# A nanobody against the helix and strand of a DUF2188 protein

An arginine stands midway along a helix of this target, with glutamates to one side and tyrosines and methionines to the other. That helix, a neighbouring strand and nearby loops form the site considered here. The target is a DUF2188 domain-containing protein from Actinomycetota, possibly just one domain of it, and the binder is a 125-residue nanobody (VHH).

Target sequence: MSDTNTAKVAPRAHIRITYTGPVYPHWEIVGTYGEPELIEEFARRAYMRLMYVSLKDSQCRRNRERIKVDAENEGISLEWSPEEVERQPTA

Starting nanobody: QVQLVESGGGLVQTGGSLRLSCAASGRTSSIIMSGWFRQAPGKEREFVSSIDWRSGSTFYANSVKGRFTISRDNAKNTVYLQMNSLKAEDTAVYYCAAFVPLPGGSGSYRFNAYWGQGTQVTVSS

Computed backbone of the complex, before any changes:
Amino acid sequence: MSDTNTAKVAPRAHIRITYTGPVYPHWEIVGTYGEPELIEEFARRAYMRLMYVSLKDSQCRRNRERIKVDAENEGISLEWSPEEVERQPTA
Amino acid sequence: QVQLVESGGGLVQTGGSLRLSCAASGRTSSIIMSGWFRQAPGKEREFVSSIDWRSGSTFYANSVKGRFTISRDNAKNTVYLQMNSLKAEDTAVYYCAAFVPLPGGSGSYRFNAYWGQGTQVTVSS
């Protein structure tokens, strides 16, 4: 029996990253579940990549991509709020 | 609880160099990361460079990579920014920041940032 949907490994942590607006610090990072030390280490790296970059800056997208790669490599489930910030303009 | 003092700013010509210093005092054992940020008139404060106090790992904005170097003197609680090959677009007030974790009693992780008053860097042609 082949299974084209790979079985999901339970995440070691779940982290929510929230954009809080154009005024510093811009972002809040919350570990909602998992290993406290893993969450702290990851949150520190993510915070330095994000908290000083406006949502519309092209560096923000690159930094978010790196954070997503790191989370995948470390077994971390990420939740973004807003989920997508580079949607095509409706106008 | 953490006080930061920047120094080393000034007027320099294009292609020149400056070294900024950020001396930390107070509860410096709580600091886990430091960074340099800059703000030109009418612009948002932008990230320049950061250093992890525990590992020594560094990160740079693309606009300064290869020209600027962040370092830390463990004995002096001082962070430096060596700025080489300076350009007009580097003109800004440079701020040092130190990051102290807040305990997350409900599993949240947040950081306080402490800021210096800033030091002016002006690059003229």

All structures and effects described here come from computational prediction, not measurement. Numbering runs sequentially along each chain rather than following an antibody scheme. Mutations are always in the binder, and each mutant is built on and compared with the reference, the best design up to that point. The first reference is the starting nanobody, which the prediction cannot place on the target with confidence.

## The CDR2 and CDR3 loops

R54D, in CDR2, leaves the modelled interaction about the same. The mutation swaps a positive charge for a negative one, but neither version settles into a reliable pose, so there are no contacts to interpret. The reference keeps R54.

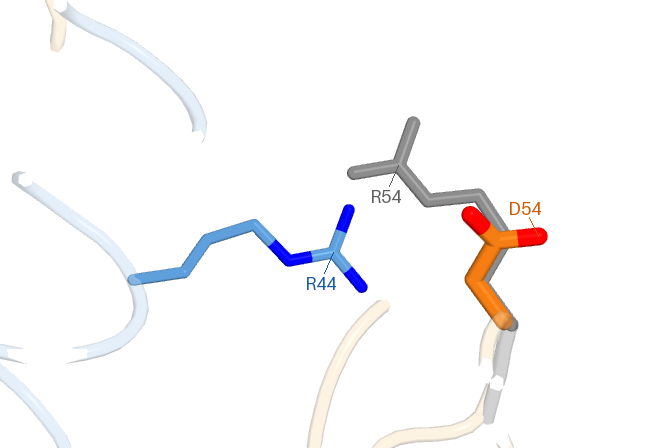
R54D near target R44, with the old binder laid onto the new pose; in close-ups the old side chain is gray, the new one orange and target residues blue. These views use one predicted model apiece and draw its polar contacts as dashes; the text goes by what most predictions agree on, which may be fewer bonds.

G107S and S108R together, in CDR3, bring no predicted gain or loss. One removes a flexible glycine and the other adds a long, positive side chain, yet the nanobody's placement remains uncertain. Neither is carried forward.

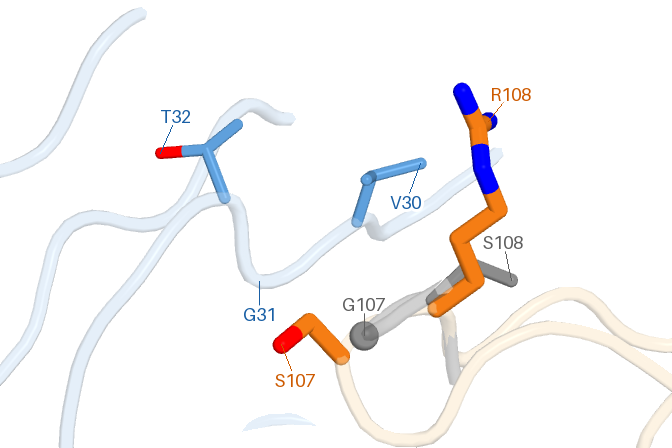
G107S and S108R with target V30, G31 and T32.

With Y109V and A113L, also in CDR3, the modelled interface improves, and a confident pose appears. Binder V109 lies against G31 of the target's strand and forms a backbone-to-backbone hydrogen bond with it. Binder L113 rests on Y47 and M51 of the target's helix. Valine favors an extended backbone and leucine offers more nonpolar surface than alanine, so either could contribute, and their effects cannot be separated. This mutant becomes the reference.

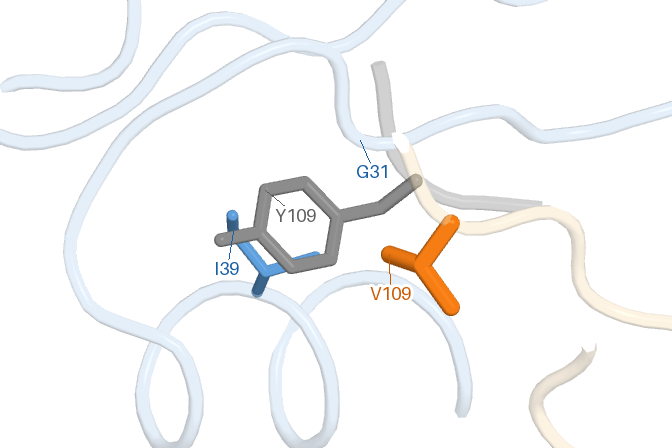
Y109V with target G31 and I39, the old binder laid onto the new pose.

## Side chains facing the helix

F111R, in CDR3, is predicted to be harmful. In the reference, binder F111 hydrogen bonds through its backbone to target I29, while its ring sits among target I29, I39, E40 and A43, bridging strand and helix. With arginine the pose becomes uncertain. This largely nonpolar spot probably suits a ring better than a charged group, even with E40 nearby. F111 stays.

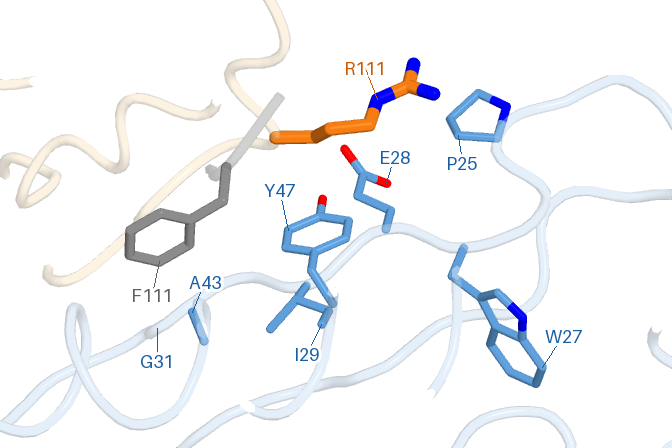
F111R with target residues including W27, I29, G31, A43 and Y47.

The CDR2 mutation D52V makes the modelled interaction much weaker. Binder D52 lies against target R44 and forms a salt bridge with it. Valine is similar in size but cannot pair with the arginine's charge, and the mutant has no dependable pose. The lost charge pairing is the likely cause, and D52 is retained.

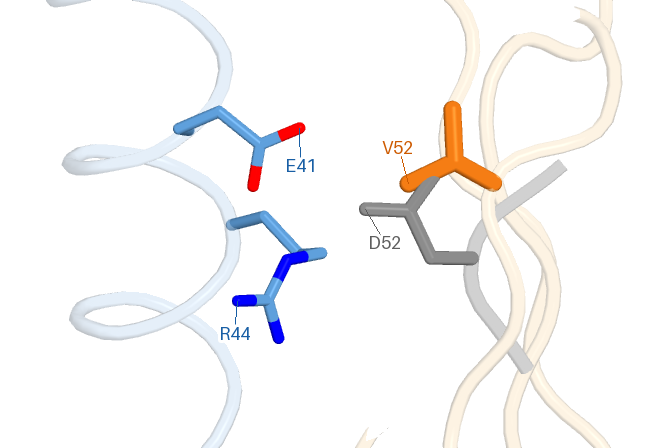
D52V with target E41 and R44.

L113Y gives a predicted loss. The leucine's contacts with target Y47 and M51 give way to a complex that cannot be placed reliably. A large, rigid ring may not fit beside these helix residues, though without a trustworthy pose that remains a guess. The reference keeps L113.

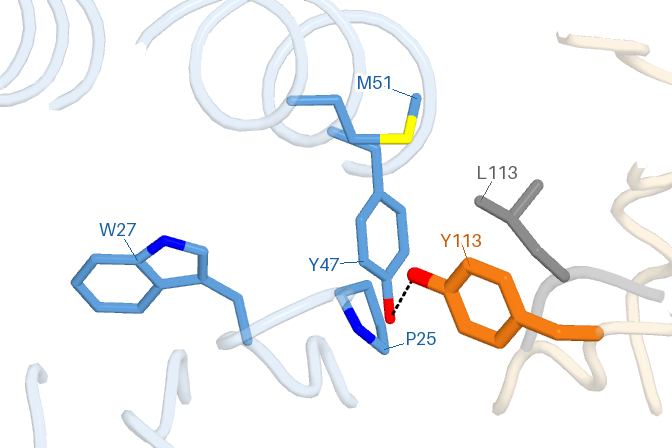
L113Y with target P25, W27, Y47 and M51.

When I32N in CDR1 is combined with F59L in CDR2, the modelled interface deteriorates sharply. Binder I32 had been touching target E40, and binder F59 target Y52; the mutant has no well-defined pose. Making the first position polar and removing the second's aromatic ring could each cost packing, so the blame cannot be assigned. Both mutations are dropped.

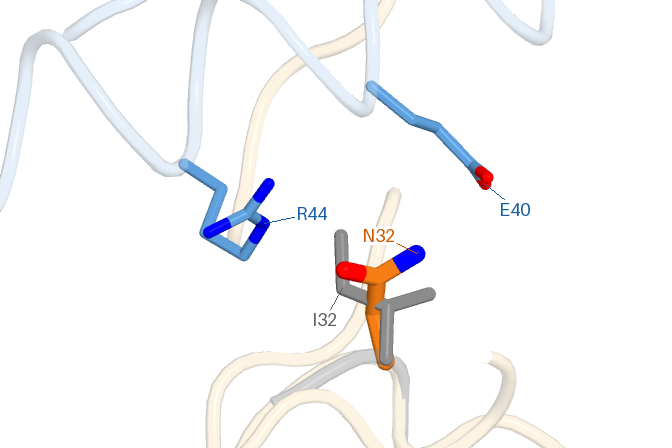
I32N with target E40 and R44, the mutant laid onto the earlier design's pose.

F99G, in CDR3, weakens the modelled interaction. Binder F99 covers A43, R44 and Y47, about one turn of the target's helix. Glycine removes that whole side chain and loosens the backbone, and confidence in the pose is lost. The ring probably fills space against the helix and may also brace the loop, so F99 remains.

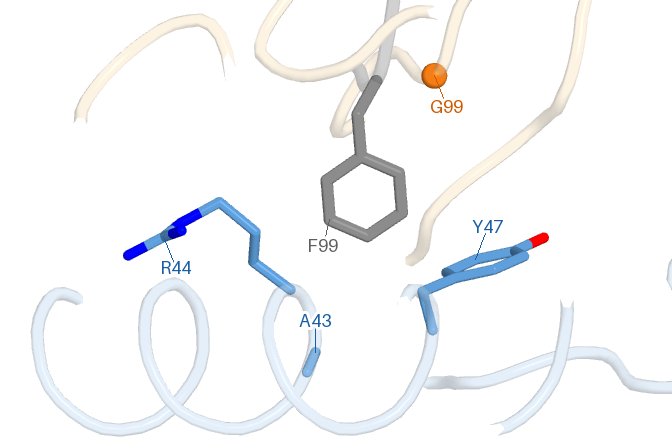
F99G with target A43, R44 and Y47.

Pairing V109R with L113A produces a large predicted loss. Binder V109 had paired with the backbone of target G31, and L113 had leaned on target Y47 and M51, but the mutant cannot be positioned with any certainty. Arginine may be too long and polar for the first site, and alanine offers little to the second. As in the starting nanobody, a bulky residue at 109 accompanies alanine at 113, so the two effects stay entangled. The reference is unchanged.

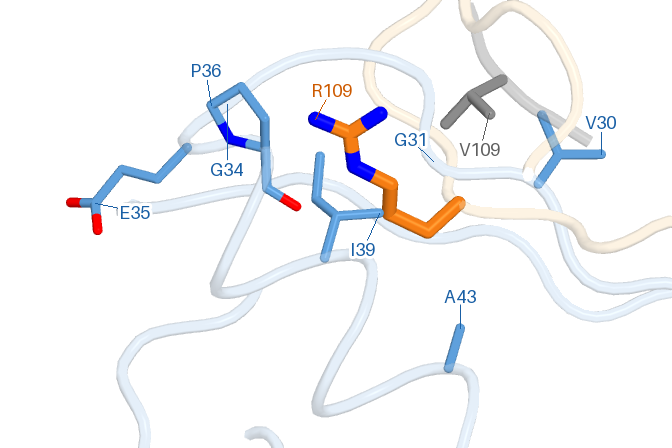
V109R with target residues including G31, P36 and I39, the mutant laid onto the earlier design's pose.

## CDR3 along the strand

N112T is predicted to be helpful. Neither asparagine nor threonine makes a persistent contact with the target at this stage, so contacts do not explain the gain. Threonine's preference for extended backbone might steady this part of CDR3. The mutant is the new reference.

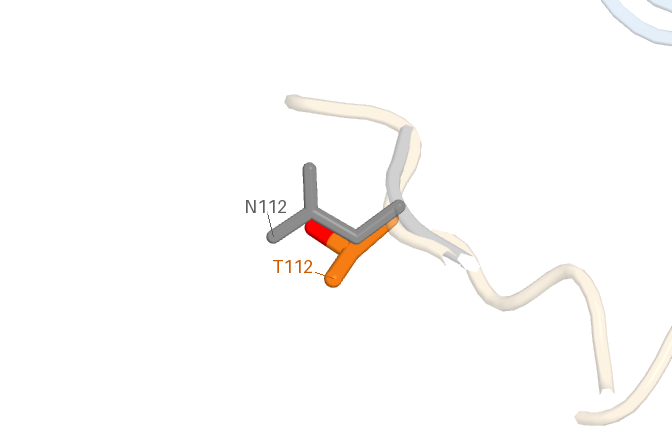
N112T, with no target residue close enough to be drawn.

The modelled interaction gets stronger with I32L and S108E. In CDR1, L32 touches target E40 just as isoleucine did. In CDR3, S108 had contacted only target T32, whereas E108 also reaches target V30 and forms a salt bridge with target R16. The added contacts make the glutamate a tempting explanation, but a better fit of leucine could matter too. Both mutations enter the reference.

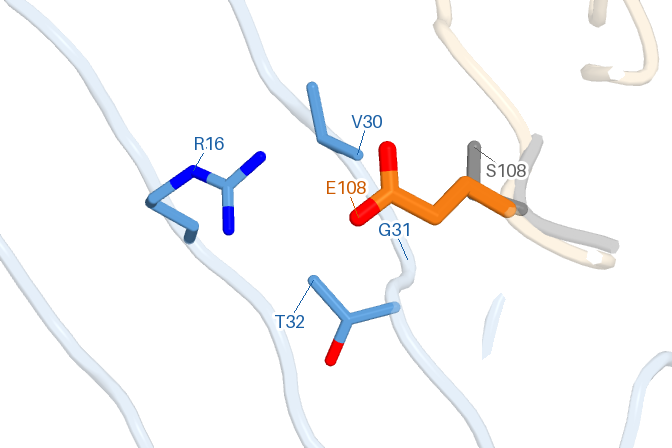
S108E with target R16, V30, G31 and T32.

V109T with F111W yields a predicted loss. Both binder positions keep their backbone hydrogen bonds, to target G31 and I29 respectively. W111 retains the phenylalanine's neighbours and additionally touches target G31, so no missing contact accounts for the result. The larger ring may crowd the space between strand and helix, or threonine's hydroxyl may be poorly suited to its surroundings. Neither is kept.

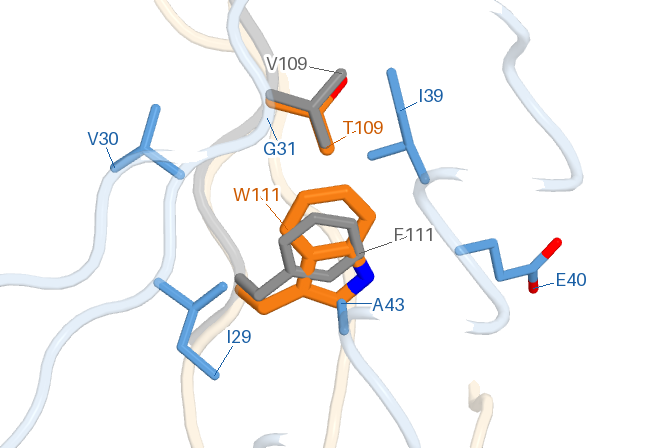
F111W and V109T with target I29, V30, G31, I39, E40 and A43.

L113D improves the modelled interface. In the current reference, binder L113 rests on target P25 and Y47. Aspartate lies against target H26 and Y47 and hydrogen bonds to both. It also bonds to the backbone of target W27, through its side chain as well as its own backbone. A short hydrogen-bond acceptor seems able to use polar groups here that leucine cannot, and that tyrosine is perhaps too large to approach.

Contacts shift elsewhere too. Binder L32 and R54 now touch target R44, and binder F99 reaches target I29. Binder F37 leaves target Y24, and binder E108 loses both target T32 and its salt bridge with R16, suggesting that this bridge is dispensable. D113 joins the reference.

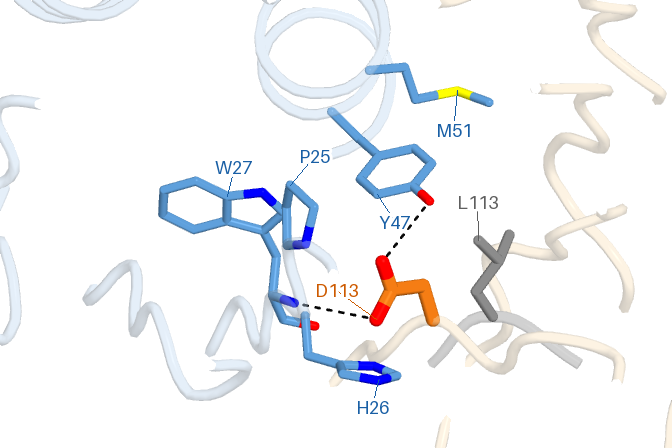
L113D with target P25, H26, W27, Y47 and M51.

## Packing along the length of the helix

L32F, in CDR1, is predicted to be very harmful. Binder L32 spans target E40 and R44, while phenylalanine keeps only the R44 contact. The flat, bulkier ring probably fits this stretch of helix less well than a branched aliphatic side chain, although the contact change looks modest for so large an effect. L32 stays.

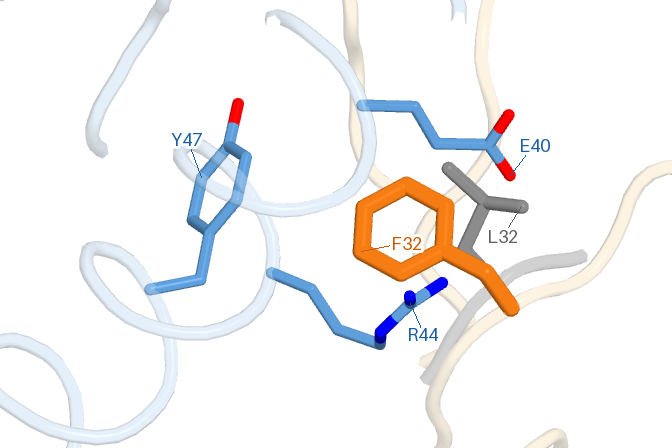
L32F with target E40, R44 and Y47.

The CDR3 mutation V109L is predicted to be harmless, but no real help. Binder V109 now sits against target P36 and I39 while holding its backbone bond to G31, and leucine does the same. Elsewhere, binder E108 regains target T32 and binder W115 loses target H26. Either medium-sized aliphatic residue appears to fit, and the reference keeps valine.

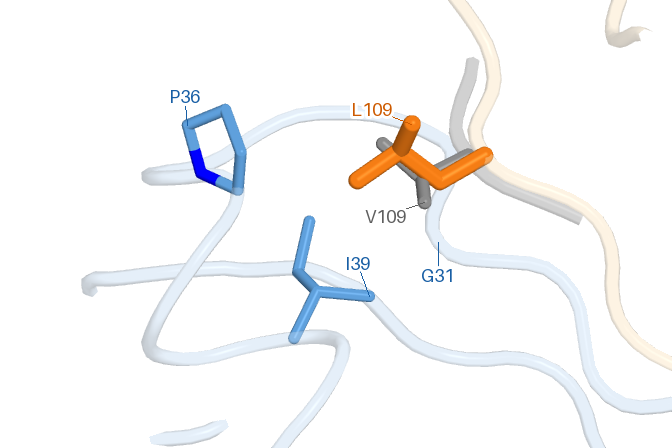
V109L with target G31, P36 and I39.

S50G, in CDR2, makes essentially no difference to the modelled interaction. Binder S50 touches target M51, and glycine has no lasting contact. That touch probably contributes little, perhaps because the binder's framework residues F37 and F47 also cover M51. Serine is retained.

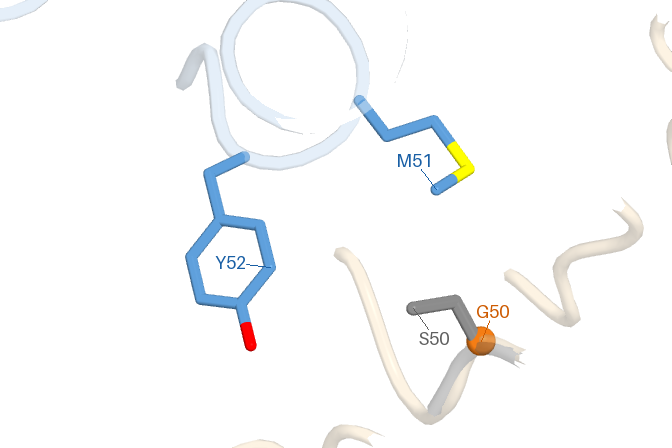
S50G with target M51 and Y52.

## The resulting interface

The best design overall is the reference established by L113D. It differs from the starting nanobody by I32L, S108E, Y109V, N112T and A113D. Its modelled interaction is far stronger than the start's, and its pose is predicted with confidence.

Final nanobody: QVQLVESGGGLVQTGGSLRLSCAASGRTSSILMSGWFRQAPGKEREFVSSIDWRSGSTFYANSVKGRFTISRDNAKNTVYLQMNSLKAEDTAVYYCAAFVPLPGGSGEVRFTDYWGQGTQVTVSS

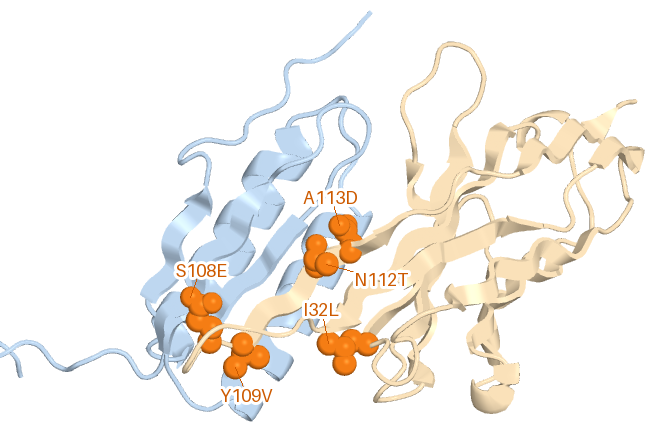
The whole final complex, with the target pale blue, the binder pale orange and side chains that differ from the start shown as orange spheres.

## What this target wants

The predictions favor a CDR3 that runs along the target's strand, with binder positions 109, 111 and 113 pairing backbone to backbone with target G31, I29 and W27. They favor valine or leucine at 109, against target P36 and I39, and phenylalanine at 111, between strand and helix. Position 113 does best with aspartate, bonding to target H26, W27 and Y47. Threonine is preferred to asparagine at 112, and in the final model it also bonds to the backbone of target W27. Binder R110 forms a salt bridge with target E28, though its contribution is untested.

On the helix, the predictions favor an acidic partner for target R44 at binder position 52, an aliphatic residue at 32 over target E40 and R44, and phenylalanine at 99 against target A43 and Y47. Binder M33, F37, F47 and F59 cover the nonpolar patch of target M48, M51 and Y52, while the serine at binder position 50 appears expendable.

The predictions argue against replacing the acid at 52 with valine, stripping the ring from 99, putting arginine at 111, or placing aromatic rings at 32 or 113. Polar or charged residues at 109, tryptophan at 111, asparagine at 32 and leucine at 59 also warrant caution, although each appears only in a double mutant.